Engineer: The target is a type II toxin-antitoxin system PemK/MazF family toxin from Flammeovirga yaeyamensis, possibly just one domain of it.

Target sequence: MLKKYQMYWVDLTPQNNKKNEMTGKERPCVIFENDLILNANGNTVCYAIPITTKVTGNTILGVQLSKLVTGLPQDSEIVLTQMRVISKDRLRDFIISLPKEKQNELDKKMKFMLDI

Starting minibinder, 74 residues: MPKSEQFMRRIIAEVEDETAREKLRPILAWAVAVGEEYGVPEEDLVESFQGNGSHAGVDLGPDYMERARAELAQ

Predicted starting complex, target first:
């Protein structure tokens, strides 16, 4: 069962590049969607927000993540402007759910970005 | 010792391949640390251990979460 605020490794390889022998690199992403919609019968997609190690320090549209929180080798940033719809078939291994304080920060910054 | 840590340590002890055990030990250390620092629920920690283990190339088997939930329910 998928849940909002879960972090997963996601295969973000563009479908058109597979014949070029480029290995799709998995990137960590945060699931950001209502749990009932996520798990609705017949729903094959979800909204995910990529995480990057190219940390910009953006305090408005970025959420900073320490490597303790994520278990990843480097500190990272949730990049709200890169939210996209992905197929659930692209979801790979589960990482961890965001801690509550990061969930709250993400909610506030998403509300700001979307003006809601 | 939390039940999640006891369970994950037992899982590592059951793994016969030393290379796989070496991959799991740092994941255990991280799960313990993040659980203590952020109060992560024990069911989430055991699930994260499996997922991060799988990402490192260690498959803990299809009944892992059933076993984990049974341990945490004791």
């Amino acid at each position: 069962m998928l849940k909002k605020y879960q972090m997963y490794w996601v295969d973000l390889t563009p479908q058109n590049n597979k014949k070029n022998e480029m290995t799709g690199k998995e990137r960590p992403c945060v699931i950001f969607e209502n749990d009932l919609i996520l798990n609705a019968n017949g729903n094959t997609v979800c909204y995910a927000i990529p995480i990057t190690t190219k940390v910009t320090g953006n305090t408005i549209l970025g959420v900073q993540l320490s490597k303790l929180v994520t278990g990843l080798p480097q500190d990272s940033e949730i990049v709200l402007t890169q939210m996209r719809v992905i197929s659930k078939d692209r979801l790979r291994d589960f990482i961890i759910s965001l801690p509550k304080e990061k969930q709250n920060e993400l909610d506030k910054k998403m509300k700001f970005m979307l003006d809601i | 010792m939390p039940k999640s840590e006891q369970f994950m340590r037992r899982i590592i002890a059951e793994v016969e391949d030393e290379t796989a055990r070496e991959k799991l030990r740092p994941i255990l250390a991280w799960a313990v640390a993040v659980g203590e620092e952020y109060g992560v629920p024990e069911e989430d920690l055991v699930e994260s251990f499996q997922g991060n283990g799988s990402h490192a190339g260690v498959d803990l088997g299809p009944d892992y979460m059933e076993r984990a939930r049974a341990e945490l329910a004791q």

Where is the site?

Analyst: Mainly along the target's residues 68 to 71 and 93 to 99, plus Trp9. The binder's helix 2 lays Trp30, Val34 and Tyr38 on a largely hydrophobic patch around Leu68 and Ile96, while helix 3 meets Asp93, Phe94 and the Ile95 backbone. Every structure and binding effect here is computed, not measured. Each candidate modifies the incumbent, the best design so far.

Engineer: True or false: Val40Ala with Ser48Ile strengthens binding.

Analyst: False; predicted binding is far weaker. Originally, the binder's loop residue Val40 grazes the target's Ile96, and Ser48 on helix 3 hydrogen-bonds to the Ile95 backbone. Isoleucine cannot make that bond, but the candidate has no reliable pose to show which edit matters.

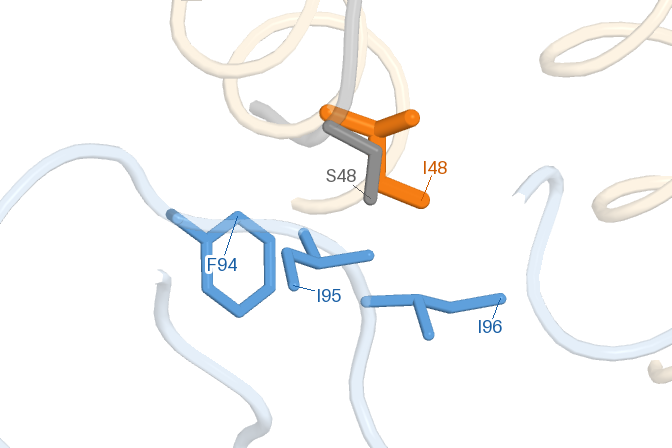
Ser48Ile beside the target's Phe94, Ile95 and Ile96, with the old side chain gray, the new one orange and target residues blue. Only one of the repeated predictions is pictured each time, with dashes for its possible hydrogen bonds; a bond that most other predictions lack is treated as absent in the text.

Engineer: What is the expected effect of Tyr38Ala with Gly51Arg?

Analyst: Much diminished binding, with no dependable pose. Alanine removes a ring covering the target's Leu68, Val69 and Pro99. Gly51 on helix 3 skims the target's Asp93 and Phe94, where arginine may not fit.

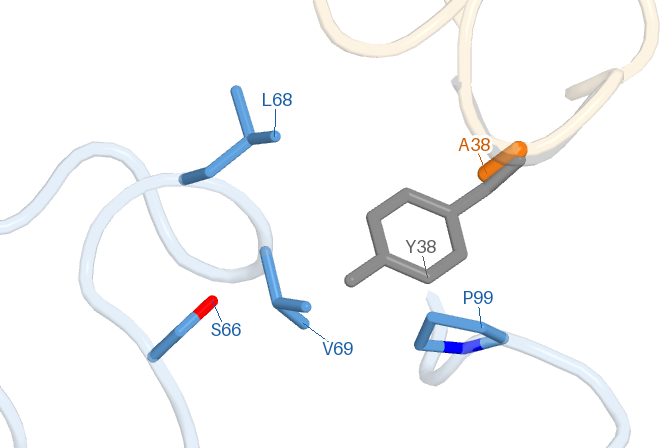
Tyr38Ala near the target's Leu68, Val69 and Pro99.

Engineer: Is binding preserved, improved or reduced following Trp30Thr and His55Arg?

Analyst: Greatly reduced in the prediction, and the pose is uncertain. Trp30 hydrogen-bonds to the target's Leu68 backbone and covers Thr70, Gly71 and Ile96, probably too much for threonine to span. His55's fit against the target's Trp9 and Asp93 may suffer too.

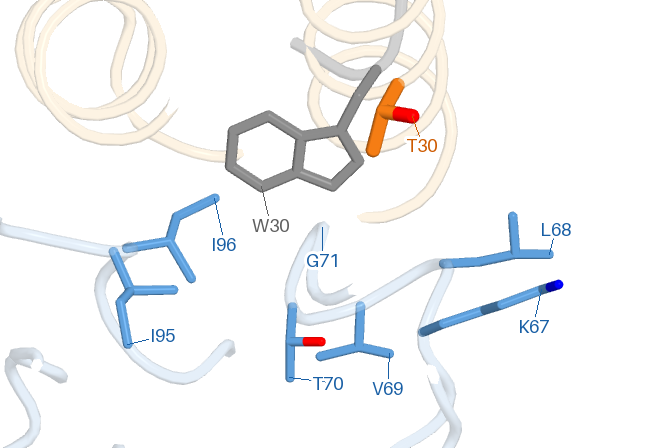
Trp30Thr with the target's Leu68, Thr70, Gly71 and Ile96.

Engineer: Is Trp30Val with Glu47Ile an improvement or a regression?

Analyst: A large predicted regression, without a trustworthy pose. Valine is hydrophobic but lacks tryptophan's reach and hydrogen-bond donor. Isoleucine, branched near the backbone, may also suit helix 3 less than Glu47, which leans on the target's Phe94.

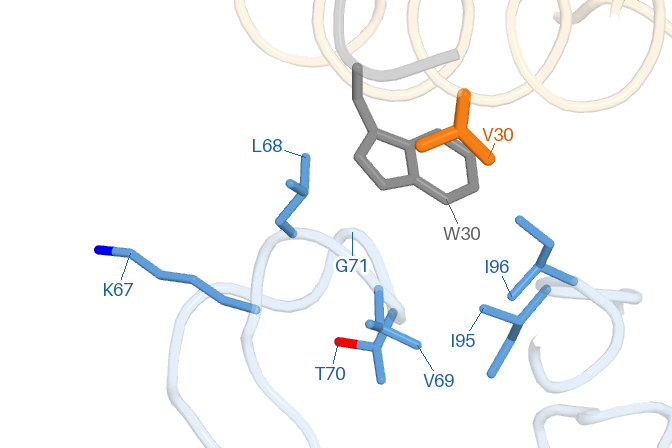
Trp30Val with the target's Leu68, Thr70, Gly71 and Ile96.

Engineer: Suppose I order Glu47Arg with Ser54Asp. Does it bind better or worse?

Analyst: Neither; it is predicted to be about the same. Arg47 keeps the contact with the target's Phe94, suggesting that a long side chain matters more than charge. Asp54 swaps serine's hydrogen bond to the target's Asp93 for a nearby like charge, at no evident net cost. The starting design remains the incumbent.

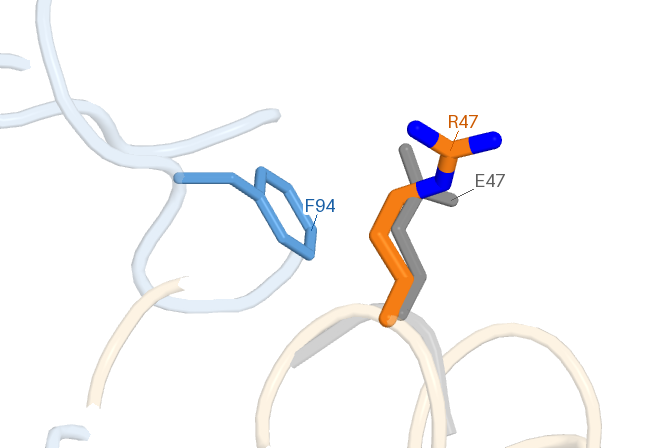
Glu47Arg beside the target's Phe94.

Engineer: Evaluate Asn52His with Ser54Arg.

Analyst: It is predicted to outperform the incumbent, and replaces it. On helix 3, His52 keeps asparagine's hydrogen bond to the target's Ile95 backbone, adds one to the Thr70 backbone, and rests against Gly71 and Ile95. Arg54 turns a hydrogen bond with Asp93 into a salt bridge with packing. Either edit could supply the gain.

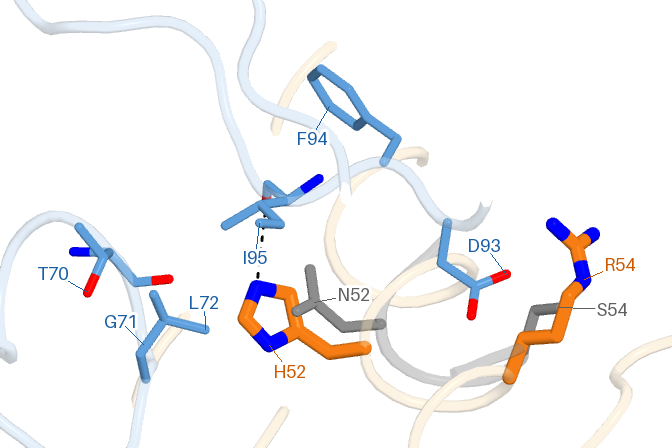
Asn52His and Ser54Arg with the target's Thr70, Gly71, Asp93 and Ile95.

Engineer: True or false: Glu47Val with Arg54Gln strengthens binding.

Analyst: False; computed binding falls sharply, and no convincing pose emerges. Glutamine cannot form the salt bridge with the target's Asp93, though the design holds together earlier without it. Valine puts another branched residue at 47, perhaps unsuited to the contact with Phe94.

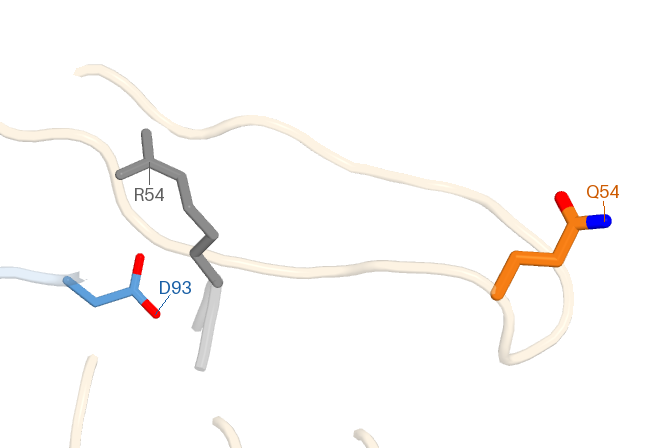
Arg54Gln beside the target's Asp93.

Engineer: Briefly, what should I expect from Tyr38Ala with Ser48Lys?

Analyst: Far weaker predicted binding, with the placement unresolved. Alanine gives up the ring against the target's Val69 and Pro99. Lysine brings length and charge where serine nestles against Phe94 and bonds to the Ile95 backbone, possibly an awkward place to bury a charge.

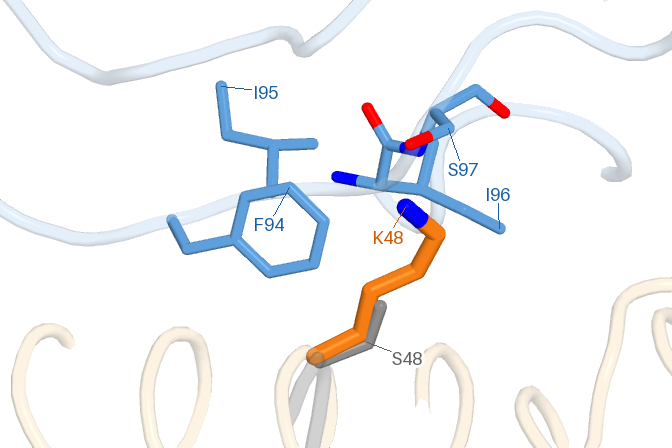
Ser48Lys near the target's Phe94, Ile95 and Ile96.

Engineer: Do Glu37Arg and Ser48Asn preserve, improve or reduce binding?

Analyst: They are predicted to reduce it severely, leaving no reliable pose. Glu37 on helix 2 has no lasting target contact in the incumbent, so suspicion falls on asparagine, whose amide may lack partners beside the target's Phe94. Neither edit is isolated, though.

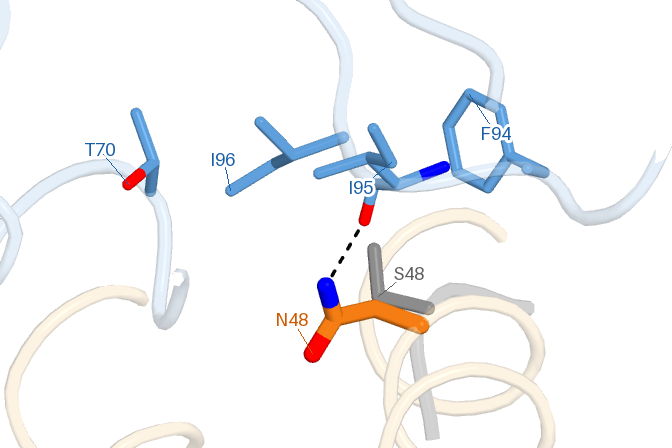
Ser48Asn near the target's Phe94, Ile95 and Ile96.

Engineer: Ser48Met with His55Ile: improvement or regression?

Analyst: A large regression in the model. Met48 trades the bond to the target's Ile95 for packing on Ile96 as well as Phe94. Ile55 still touches Trp9, but the backbone hydrogen bond to Asp93 disappears. The binder's His52 shifts a backbone bond from Thr70 to Gly71, and Trp30 gains one to Val69, evidently without compensating.

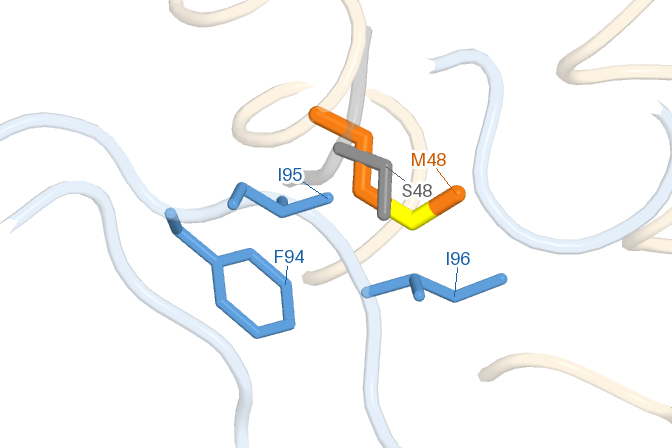
Ser48Met against the target's Phe94, Ile95 and Ile96.

Engineer: Would Glu47Arg with His52Phe bind better or worse?

Analyst: Worse; predicted binding drops. Arg47 stays on the target's Phe94 and adds a hydrogen bond to Tyr8. Phe52 packs against Gly71, Leu72 and Ile95 but cannot make histidine's bonds to the Thr70 and Ile95 backbone. Since Arg47 is tolerated earlier, those missing bonds are the likelier cause.

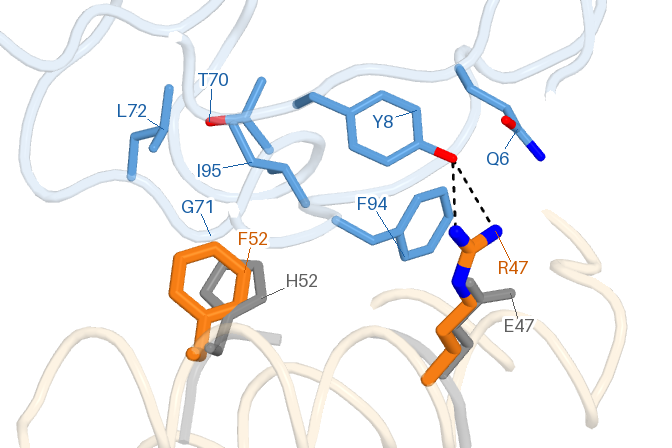
His52Phe and Glu47Arg with the target's Tyr8, Gly71, Leu72, Phe94 and Ile95.

Engineer: How does Tyr38Phe with Ser48Met compare?

Analyst: It is predicted to match the incumbent, which stays. Phe38 keeps the target's Val69 and Pro99 covered, so the hydroxyl looks dispensable. Met48 again exchanges the Ile95 bond for Ile96 packing, with similar shifts at the binder's Trp30 and His52. Flexible methionine apparently fits, which points to His55Ile as the problem in the earlier pairing.

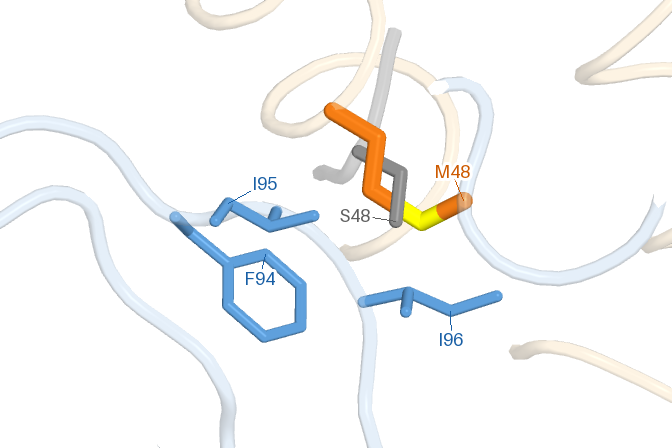
Ser48Met beside the target's Phe94, Ile95 and Ile96.

Engineer: True or false: Asp44Glu with Ser48Ala strengthens binding.

Analyst: True, predicted binding improves, and this becomes the incumbent. Asp44 on helix 3 only brushes the target's Phe94 and Ser97. Glutamate, one carbon longer, packs against both and hydrogen-bonds to Ser97's side chain and backbone. Ala48 loses the Ile95 bond but keeps Phe94 contact, and the binder's Trp30 gains a bond to the Val69 backbone. The extra reach plausibly helps, though the edits come together.

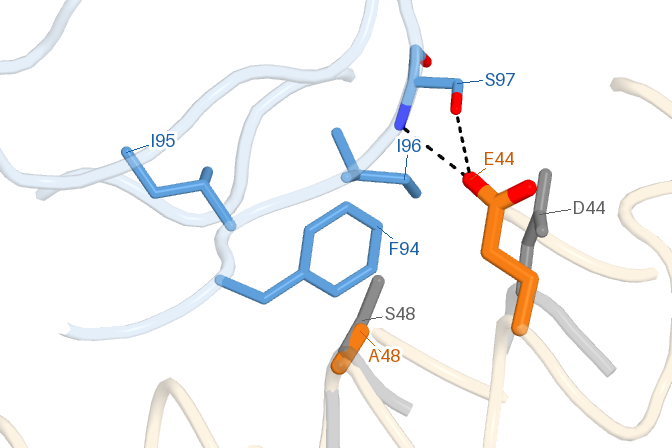
Asp44Glu and Ser48Ala with the target's Phe94, Ile95 and Ser97.

Engineer: What effect is expected from Val34Ile with Ala48Asn?

Analyst: A steep loss of predicted binding, with no settled pose. Isoleucine enlarges a helix 2 residue already touching the target's Val69 and Ile96. Asparagine beside Phe94 appears in an earlier collapse too, making it the stronger suspect.

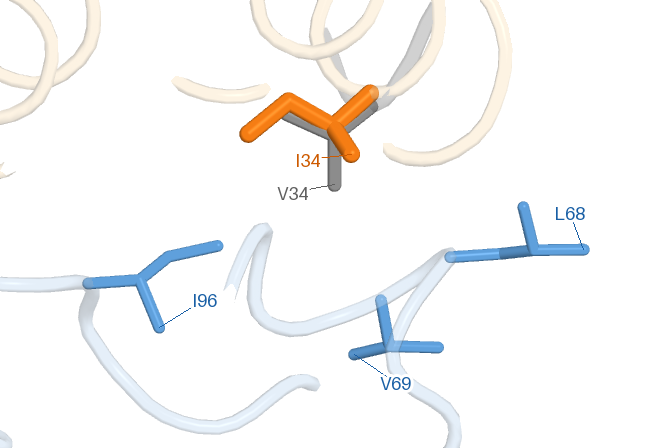
Val34Ile near the target's Leu68, Val69 and Ile96.

Engineer: After Val34Tyr and Arg54Ser, is binding preserved, improved or reduced?

Analyst: Reduced, by prediction. Tyr34 keeps the target's Val69 and Ile96 contacts and bonds to the Ser97 backbone. However, the binder's Glu44 loses its Phe94 packing and its bond to Ser97's side chain, and Trp30 loses its Val69 bond, so the ring may displace its neighbors. Ser54 also replaces the Asp93 salt bridge with a hydrogen bond.

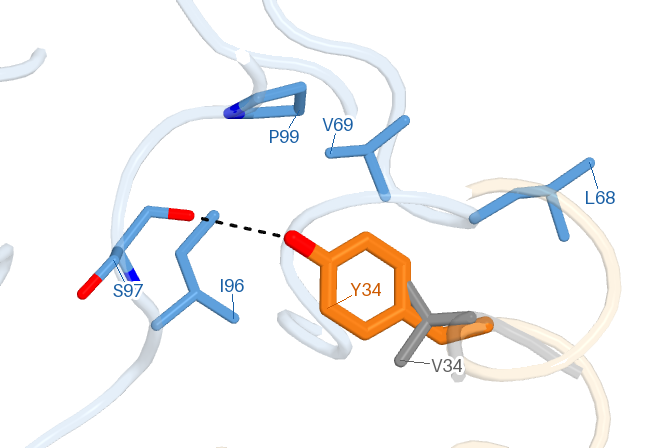
Val34Tyr with the target's Val69, Ile96 and Ser97.

Engineer: Is Trp30Phe with Glu44Lys an improvement or a regression?

Analyst: A major computed regression, with no credible pose. Phenylalanine is aromatic but lacks the ring NH that tryptophan offers the target's backbone around Leu68 and Val69. Lysine cannot accept hydrogen bonds from Ser97 as glutamate does. Either loss could be responsible.

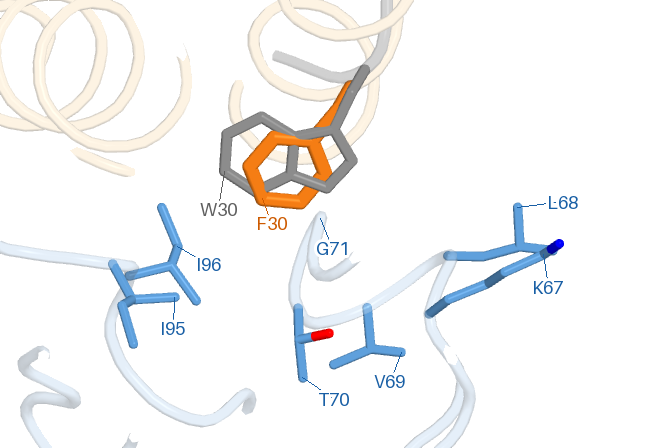
Trp30Phe with the target's Leu68, Val69, Thr70 and Ile96.

Engineer: If I order Tyr38Ser with Arg54His, is binding better or worse?

Analyst: Neither; the prediction is about level, so the incumbent stays. His54 packs against the target's Asp93, with a hydrogen bond replacing the salt bridge. Ser38 lets go of Val69 and Pro99, and the contacts don't explain why that costs so little. It does suggest that the ring's loss alone cannot explain the Tyr38Ala results.

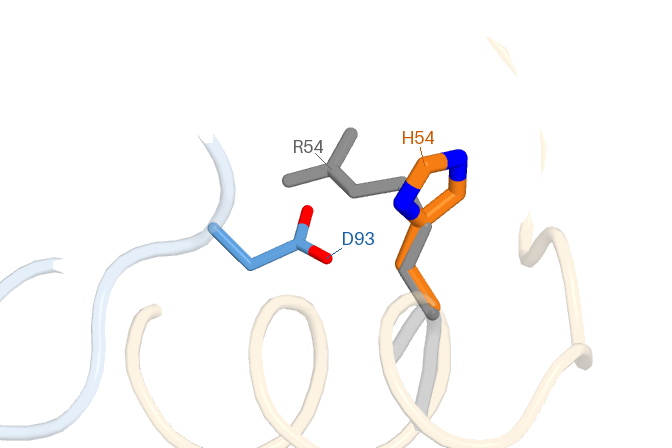
Arg54His beside the target's Asp93.

Engineer: Which design is best overall?

Analyst: The one carrying Asp44Glu, Ser48Ala, Asn52His and Ser54Arg. It is predicted to bind far better than the start, with a confidently modelled interface.

Final sequence: MPKSEQFMRRIIAEVEDETAREKLRPILAWAVAVGEEYGVPEEELVEAFQGHGRHAGVDLGPDYMERARAELAQ

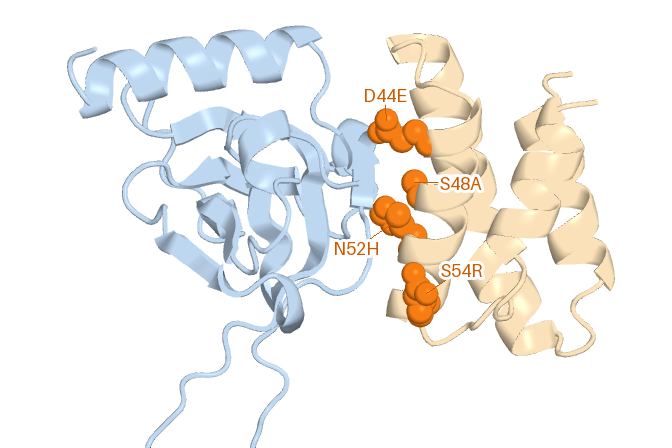
The final complex, with the target pale blue, the binder pale orange and side chains that differ from the start as orange spheres.

Engineer: What does this target want from a binder?

Analyst: The predictions favor hydrophobic cover combined with hydrogen bonds to its exposed backbone. On the binder's helix 2, that means tryptophan at 30 for the target's Leu68 to Gly71 stretch and compact valine at 34 against Val69 and Ile96. A ring at 38 seems optional.

On helix 3, they favor glutamate at 44 to reach Ser97, a long side chain at 47 and a small one at 48 against Phe94, though methionine is tolerated at 48. Histidine suits 52, bonding to the Ile95 backbone, and 55, against Trp9. Arginine or histidine at 54 engages Asp93.

They disfavor replacing Trp30 or either histidine, valine or isoleucine at 47, lysine at 44, and isoleucine, lysine or asparagine at 48. Every candidate pairs two edits, so each of these preferences is an inference.